Fitting an antibody to a bacterial DUF982 protein

The surface this antibody covers is a short loop and the helices around it, on a bacterial DUF982 domain-containing protein. The binder is an Fv, a pair of heavy-chain and light-chain variable domains. Every structure and outcome here comes from computation, with nothing measured at the bench.

The target: MPWGVEDAVKHTHKATTPALQALWVKVANTCLAHTGDEGRAIREANAVVARQVEHPHHIPPEQG

The starting design: VH: QVQLQQWGAGLLKPSETLSLTCAVYGGSLRNHYWSWIRQPPGKGLEWIGEIYNRSTTKYNPSLKSRVTMSVDTSKNQFSLKVSSVTAADTAVYFCARLFEVNGLTPVWGKGTTVTVSS VL: QSVLTQPPSASGTPGQRVSISCSGSSSYIGNGDVWWYQQLPGTAPKLLIFDNNKRPSGVPDRFSGSKSGTSASLAISGLRSEDEADYYCAADDDITGLFVFGTGTKVTVL

Folding the sequences together gives this model.
């Protein structure tokens, strides 16, 4: 079952931009295609998006 | 500066439907999670649910069968309905943007006290 | 059973360090992120810590967060009377994204 951008926002609170949502979708669907394991695919996509938010290469994170 | 104003009926009888509204001032509803949270007297916070943008909802599984959230885009408002209320639904209800996103701080409404008579 | 369990209370004298634990699971803390909220008496909560250990603008650096394994911790150093409040951890499920608050901890300044 391929996921779309609406699934990204259902499964993580960190995919808050179109770019992050697209990243989530790519990772989730790729992992699903390789493993057949939906839970694993979702966890991997969530982790990749979380790492991108923590370590953005293009936009610095907000300073507290 | 985003601000939230919330309102709704504060006194209900058992079996009625709780209806609360939260207006968003100084910002758009788009690209944010908008949440409802409740707190029974003397007890902790309970997340009720959220709506992303204007259409994607997620609800606390313990309440899911009785909860509906919606958005009125023309008024920049989001709403909560809880059907078939009982005394256990007596609480202060908050609307909120819970999450920090792109430098935008979370914001909470001031709360609405809802009492369900016994 | 609550998904995120906190001690019901914690206390200290002014200037001391107080730590509050939040016990979760692999799905709620281990593989995901933790938020902390402060609720002063009679007020709405406010965000204190996000993404495990980050502070929003305006939150003093004497508040710090950490996590290890399936547990998280909020530390308050230099305890002040104004820190007397209820503190809630929160987390989302690493698959469903369901959000949950912890059981809450009342901090008393002696």
């Amino acid at each position: 079952m391929p996921w779309g951008v609406e699934d990204a926002v259902k499964h993580t609170h960190k995919a808050t931009t179109p770019a992050l949502q697209a990243l989530w979708v790519k990772v989730a669907n790729t992992c699903l295609a390789h493993t057949g394991d939906e839970g694993r695919a979702i966890r991997e996509a969530n982790a990749v998006v979380a790492r991108q938010v923590e370590h953005p290469h293009h936009i610095p994170p907000e300073q507290g | 500066q985003v601000q939230l104003q919330q309102w709704g009926a504060g006194l209900l009888k058992p079996s009625e439907t709780l209806s609360l509204t939260c207006a968003v001032y100084g910002g758009s509803l788009r690209n944010h999670y908008w949440s409802w949270i409740r707190q029974p007297p003397g007890k902790g916070l309970e997340w009720i649910g959220e709506i992303y943008n204007r259409s994607t909802t997620k609800y606390n599984p313990s309440l899911k069968s009785r909860v509906t959230m919606s958005v009125d885009t023309s008024k920049n408002q989001f709403s909560l309905k809880v059907s078939s209320v009982t005394a256990a639904d007596t609480a202060v209800y908050f609307c909120a943007r819970l999450f920090e996103v792109n430098g935008l701080t979370p914001v909470w409404g001031k709360g609405t006290t809802v009492t369900v008579s016994s | 059973q609550s998904v995120l369990t906190q001690p019901p209370s914690a206390s200290g004298t002014p200037g001391q360090r107080v730590s509050i634990s939040c016990s979760g699971s692999s799905s709620y803390i281990g593989n995901g992120d933790v938020w902390w909220y402060q609720q002063l008496p009679g007020t709405a909560p406010k965000l204190l810590i996000f993404d495990n250990n980050k502070r929003p603008s305006g939150v003093p650096d004497r508040f710090s967060g950490s996590k290890s394994g399936t547990s998280a911790s909020l530390a308050i150093s230099g305890l002040r009377s104004e820190d007397e409040a209820d503190y809630y951890c929160a987390a989302d499920d690493d698959i469903t994204g369901l959000f949950v608050f912890g059981t809450g901890t009342k901090v008393t300044v002696l």

Numbering runs sequentially along each chain and follows no antibody scheme. At the start, target His13 sits among heavy-chain Tyr33, Glu50 and Phe99 and light-chain Asp92 and Phe99. Target Lys14 pairs with light-chain Asp33 and Asp51, while CDR-L3 lies against the helix bearing target Ile42 and Arg43.

Suppose we are deciding whether to order heavy-chain phenylalanine 99 to histidine. Does it bind better or worse than the start? Neither; the prediction is about the same. Either ring rests against target His13 from this CDR-H3 position. Nearby, heavy-chain Val101 trades target Thr16 for Lys14 and Val53, and light-chain Phe99 leaves target His13, with no net benefit. The start remains the running best.

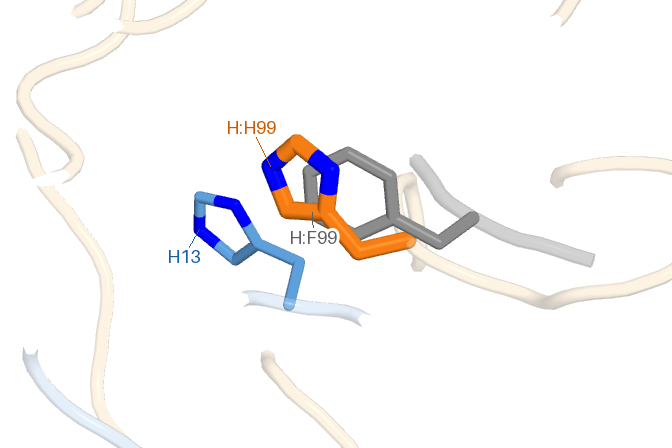
Heavy-chain phenylalanine 99 to histidine beside target His13, with the old side chain gray, the new one orange and the target blue. In every panel, a dashed line is a polar contact in that particular model; the discussion ignores those that don't recur across predictions.

If we change heavy-chain glutamate 100 to lysine, would you call the result a stronger or weaker binder? Neither; its modelled binding is comparable. This CDR-H3 position makes no lasting contact with the target in either form, which probably explains why reversing its charge matters so little. We keep the glutamate.

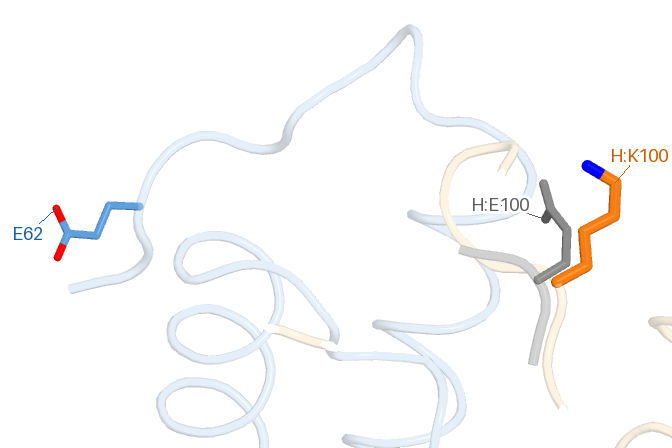
Heavy-chain glutamate 100 to lysine, with target Glu62.

Take heavy-chain tyrosine 52 to phenylalanine, heavy-chain glutamate 100 to valine and light-chain glycine 97 to asparagine together. Does this variant outperform the running best? No, it is predicted to underperform. Beforehand, heavy-chain Tyr52 in CDR-H2 touches target Val9 and hydrogen-bonds to Gln21, while light-chain Gly97 in CDR-L3 only grazes target Lys10, His11 and His13. The variant cannot be placed reliably, so contacts cannot tell us which change is responsible. We keep none.

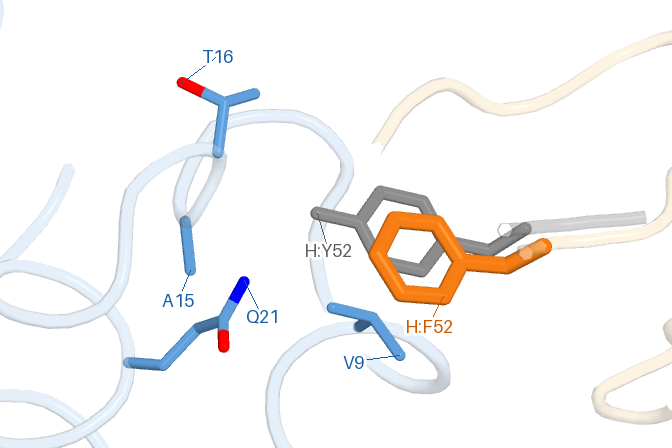
Heavy-chain tyrosine 52 to phenylalanine, overlaid on the earlier pose, with target Val9, Ala15, Thr16 and Gln21.

In what direction, if any, does binding move with heavy-chain glutamate 50 to threonine, heavy-chain threonine 56 to isoleucine and light-chain aspartate 33 to tyrosine? Steeply downward, in the prediction. In the running best, the glutamate hydrogen-bonds to target His13, the threonine lies against target Val9 and Lys10, and the aspartate forms a salt bridge with target Lys14. No dependable pose emerges afterwards. Taking acidic partners from the target loop is a plausible cause, though this round cannot separate the changes.

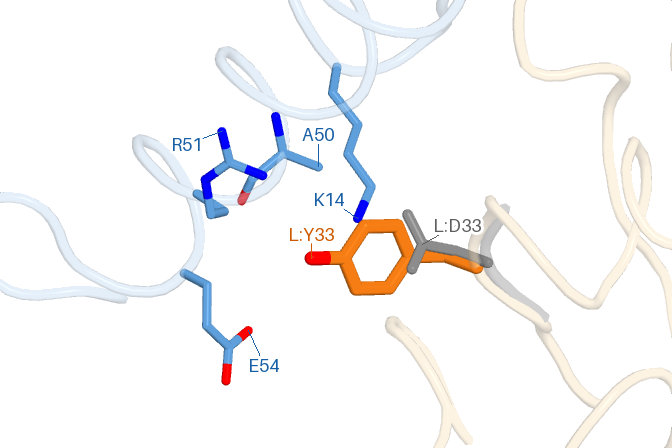
Light-chain aspartate 33 to tyrosine, overlaid on the earlier pose, with target Lys14, Ala50, Arg51 and Glu54.

Should we worry about combining heavy-chain tyrosine 52 to phenylalanine, heavy-chain phenylalanine 99 to valine and light-chain glycine 97 to lysine? Yes, binding is predicted to worsen. These remove the hydroxyl that meets target Gln21, take a ring away from target His13, and put a long, positive side chain near target Lys10. The lost ring or the added bulk might be costly, but the new arrangement is too uncertain to say.

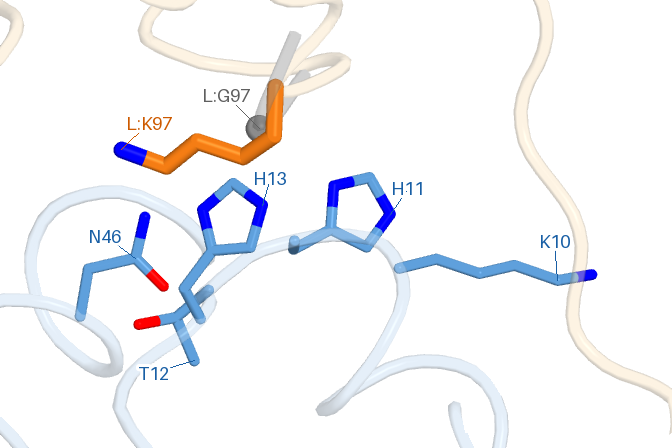
Light-chain glycine 97 to lysine, with target Lys10, His11, Thr12, His13 and Asn46.

Our next candidate carries light-chain aspartate 33 to leucine, threonine 96 to arginine and glycine 97 to lysine. Does it bind better or worse? Far worse, as computed, and with no trustworthy pose. Leucine cannot reproduce the CDR-L1 salt bridge to target Lys14, and two positive side chains replace CDR-L3 residues that merely brush target Lys10 and His11. We can suspect a charge mismatch with this lysine-bearing surface, without blaming any single change.

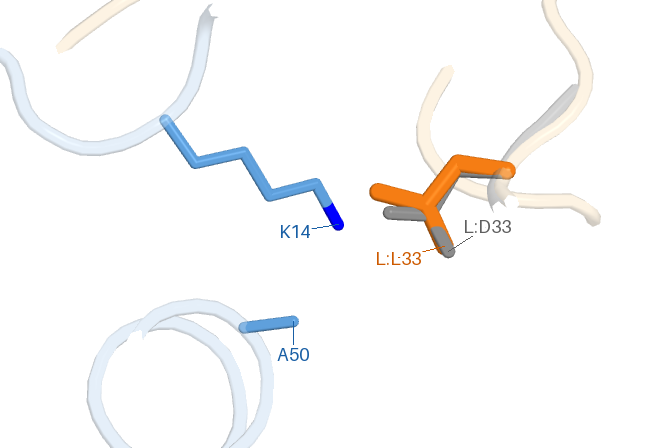
Light-chain aspartate 33 to leucine, overlaid on the earlier pose, with target Lys14 and Ala50.

With heavy-chain glutamate 50 to serine, heavy-chain tyrosine 52 to isoleucine and light-chain asparagine 31 to glutamine, is the binder stronger or weaker? Weaker, by prediction. The original residues respectively bond to target His13, bond to Gln21 and skim Arg43. Serine is probably too short to stand in for glutamate, but the variant's placement is unsettled, so that remains a guess. The start is still the running best.

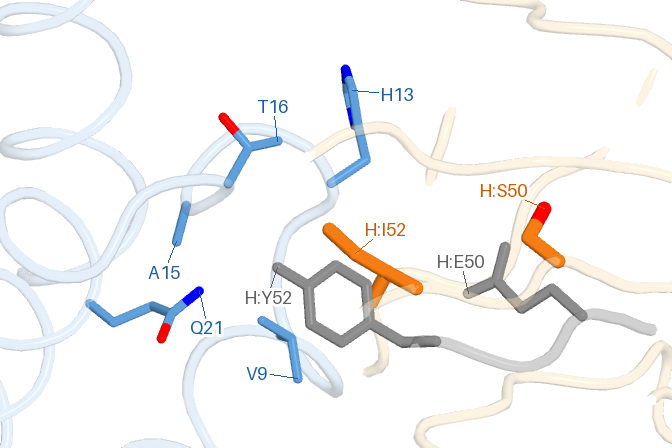
Heavy-chain tyrosine 52 to isoleucine and glutamate 50 to serine, with target Val9, His13, Ala15, Thr16 and Gln21.

Is it fair to say that heavy-chain tyrosine 33 to isoleucine outperforms the running best? No, predicted performance is on par. This CDR-H1 tyrosine hydrogen-bonds to the backbone of target Val9 and Thr12. Isoleucine gives up those bonds, stays against target Val9 and His13, and adds Thr16, while several other contacts shift. Nonpolar contact seems to be enough here, but with no gain we leave the change behind.

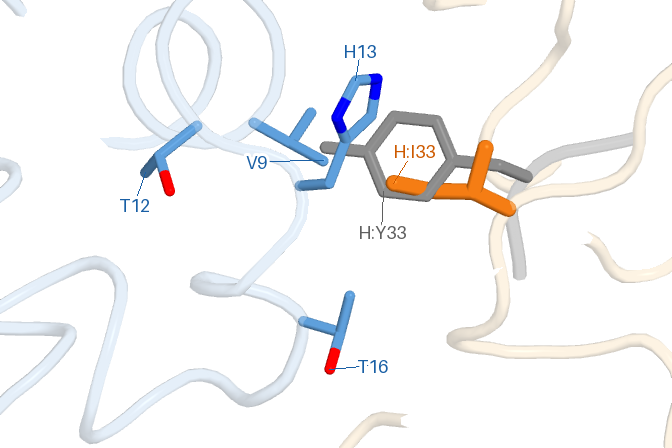
Heavy-chain tyrosine 33 to isoleucine, with target Val9, Thr12, His13 and Thr16.

Which way, if any, does light-chain isoleucine 95 to leucine move binding? In the model it stays put. From CDR-L3, isoleucine leans on target Gly39, Ile42 and Arg43 while its backbone bonds to target His11. Leucine keeps all but Arg43, which gains a salt bridge with light-chain Asp94, perhaps in compensation. Isoleucine stays.

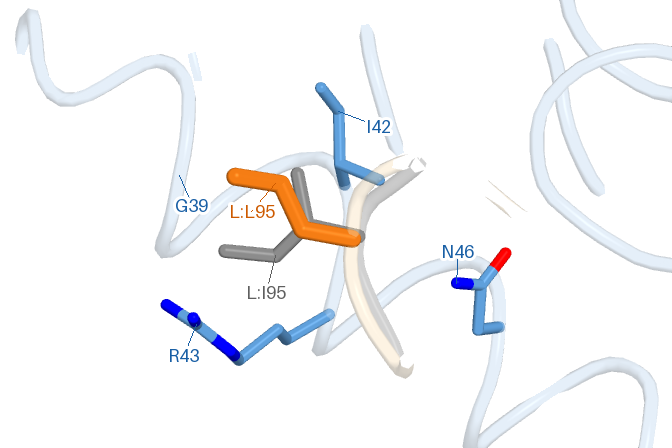
Light-chain isoleucine 95 to leucine, with target Gly39, Ile42, Arg43 and Asn46.

Need we worry about light-chain isoleucine 95 to valine? No, it seems to leave predicted binding alone. The shorter side chain loses target Gly39 but still meets Ile42 and Arg43, and the backbone bond survives. This patch apparently accepts several branched, nonpolar shapes. The running best is unchanged.

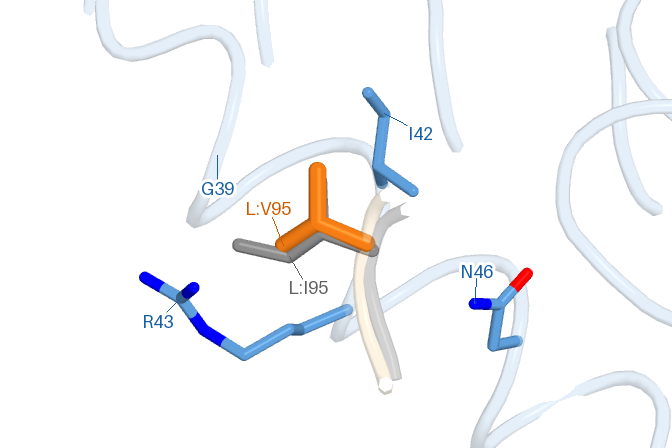
Light-chain isoleucine 95 to valine, with target Gly39, Ile42, Arg43 and Asn46.

Suppose we order heavy-chain tyrosine 52 to phenylalanine by itself. Better or worse? Better; predicted binding improves. The hydrogen bond to target Gln21 goes, and the ring now lies against target Thr16 as well as Val9. A hydroxyl must give up water to bond at an interface, so plain packing may be the better bargain. This also suggests that the earlier rounds containing this change suffer from its companions. We carry it forward as the running best.

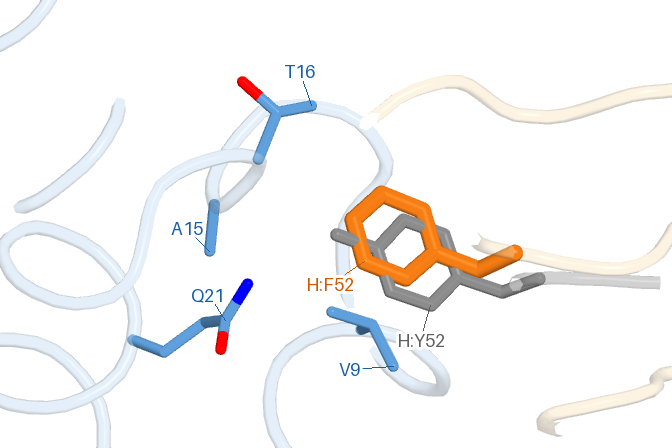
Heavy-chain tyrosine 52 to phenylalanine, with target Val9, Ala15, Thr16 and Gln21.

Now add heavy-chain asparagine 31 to glutamate, light-chain aspartate 51 to asparagine and light-chain isoleucine 95 to tyrosine. Stronger or weaker? We expect a weaker binder. Heavy-chain position 31 stays at the fringe, near target Thr16. Light-chain Asn51 relieves a close approach of like charges with target Glu54, but reduces the salt bridge with target Lys14 to a hydrogen bond. Light-chain Tyr95 bonds to target Glu38 and reaches Gly39 while losing Arg43. The lost charge pairing may outweigh the gains, though nothing isolates it. We discard all three.

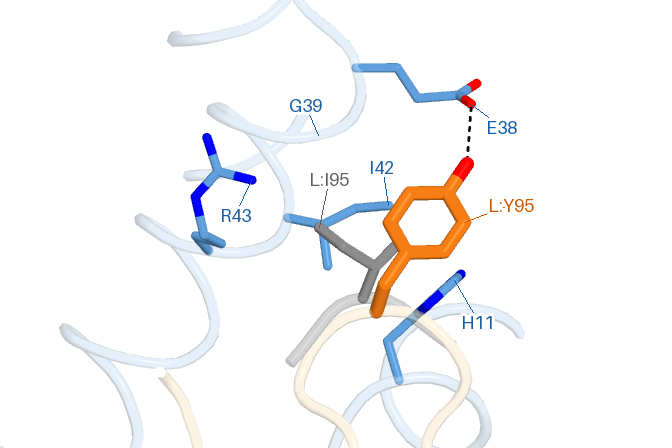
Light-chain isoleucine 95 to tyrosine, with target His11, Glu38, Gly39, Ile42 and Arg43.

Does a variant with heavy-chain tyrosine 33 to phenylalanine, heavy-chain phenylalanine 99 to histidine and light-chain asparagine 31 to glycine outperform the running best? Yes, by a wide predicted margin. Heavy-chain Phe33 loses the bonds to the target backbone but still covers target Val9, His13 and Thr16. Heavy-chain His99 now hydrogen-bonds to target His13 as well as touching it, and heavy-chain Val101 reaches target Lys14 and Val53. Light-chain Gly31 lets go of target Arg43. Since the histidine alone is neutral in the starting design, the gain may come from the other changes or from the combination. All three join the running best.

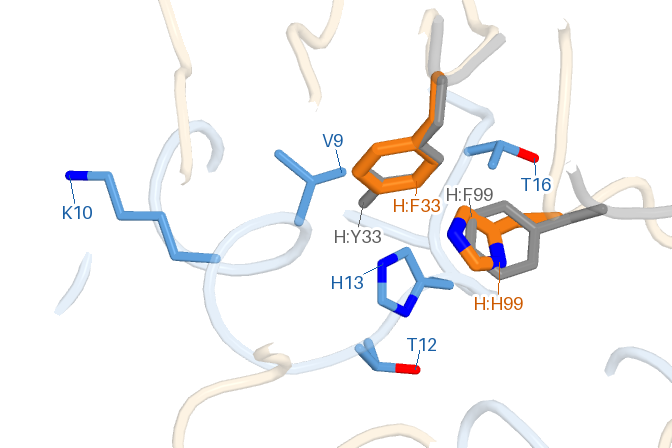
Heavy-chain tyrosine 33 to phenylalanine and phenylalanine 99 to histidine, with target Val9, Lys10, Thr12, His13 and Thr16.

In what direction, if any, does light-chain glycine 97 to alanine move binding? Upward, as modelled. Where glycine hardly reaches the target, alanine settles against target His11 and Thr12. Its methyl group probably fills a small gap. Asparagine and lysine may be too large for that space, although we see them only alongside other changes. We keep the alanine.

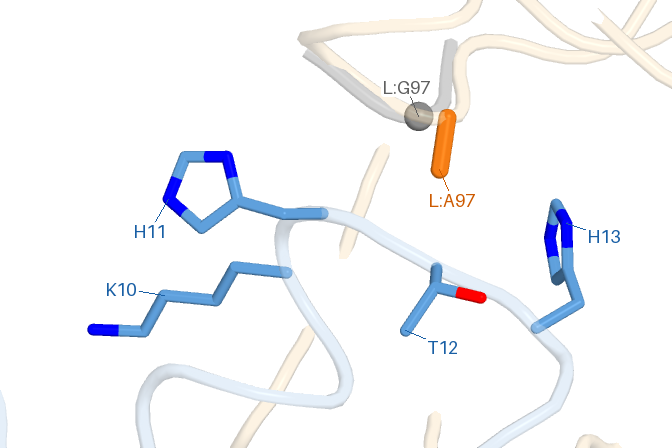
Light-chain glycine 97 to alanine, with target Lys10, His11, Thr12 and His13.

Should light-chain lysine 54 to asparagine concern us? No, computed binding appears undisturbed. The CDR-L2 lysine forms a salt bridge with target Glu54, and asparagine makes no stable contact in its place. That pairing evidently adds little, perhaps because water competes for both charges. The running best keeps its lysine.

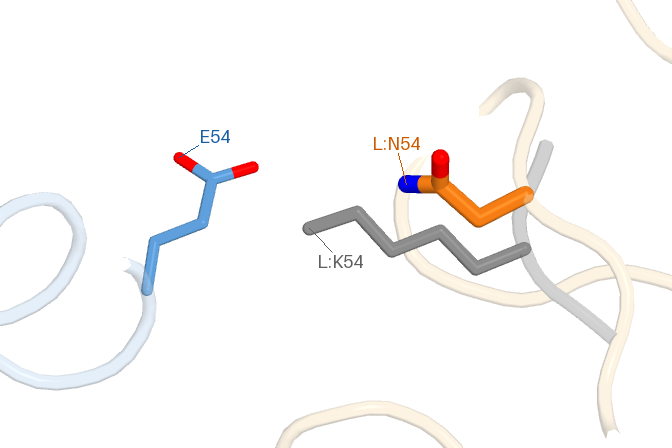
Light-chain lysine 54 to asparagine, with target Glu54.

The best design overall carries heavy-chain Phe33, Phe52 and His99 with light-chain Gly31 and Ala97. It is predicted to bind far better than the start, through a confidently modelled interface.

Its sequence: VH: QVQLQQWGAGLLKPSETLSLTCAVYGGSLRNHFWSWIRQPPGKGLEWIGEIFNRSTTKYNPSLKSRVTMSVDTSKNQFSLKVSSVTAADTAVYFCARLHEVNGLTPVWGKGTTVTVSS VL: QSVLTQPPSASGTPGQRVSISCSGSSSYIGGGDVWWYQQLPGTAPKLLIFDNNKRPSGVPDRFSGSKSGTSASLAISGLRSEDEADYYCAADDDITALFVFGTGTKVTVL

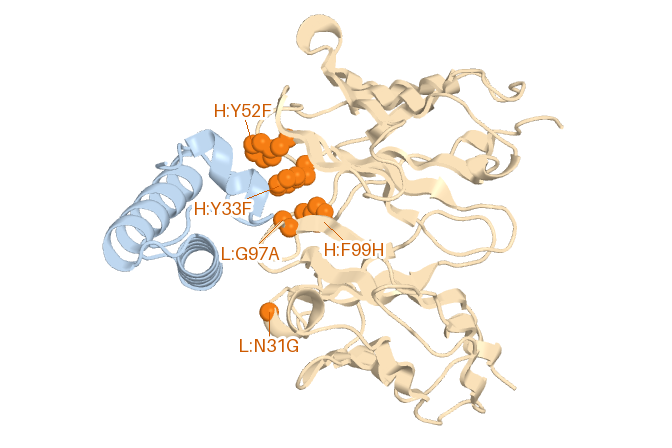
The whole final complex, with the target pale blue, the binder pale orange and side chains that differ from the start as orange spheres.

So what does this target want? The predictions favor surrounding target His13 with acidic hydrogen-bond partners, heavy-chain Glu50 and light-chain Asp92, plus a ring at heavy-chain 99. Histidine serves there, though its hydrogen bond does not persist in the final model. They favor light-chain Asp33 and Asp51 against target Lys14, and phenylalanines at heavy-chain 33 and 52 over target Val9 and Thr16. Along the light chain's CDR-L3, the favored design has Asp94 pairing with target Arg43, a branched nonpolar residue at 95 against target Ile42, and a small alanine at 97.

Charge at heavy-chain 100 and light-chain 54 seems to matter little. The predictions advise against removing the acids around target His13 and Lys14, or putting long, positive side chains at light-chain 96 and 97, with the caution that both warnings come from rounds with several changes at once.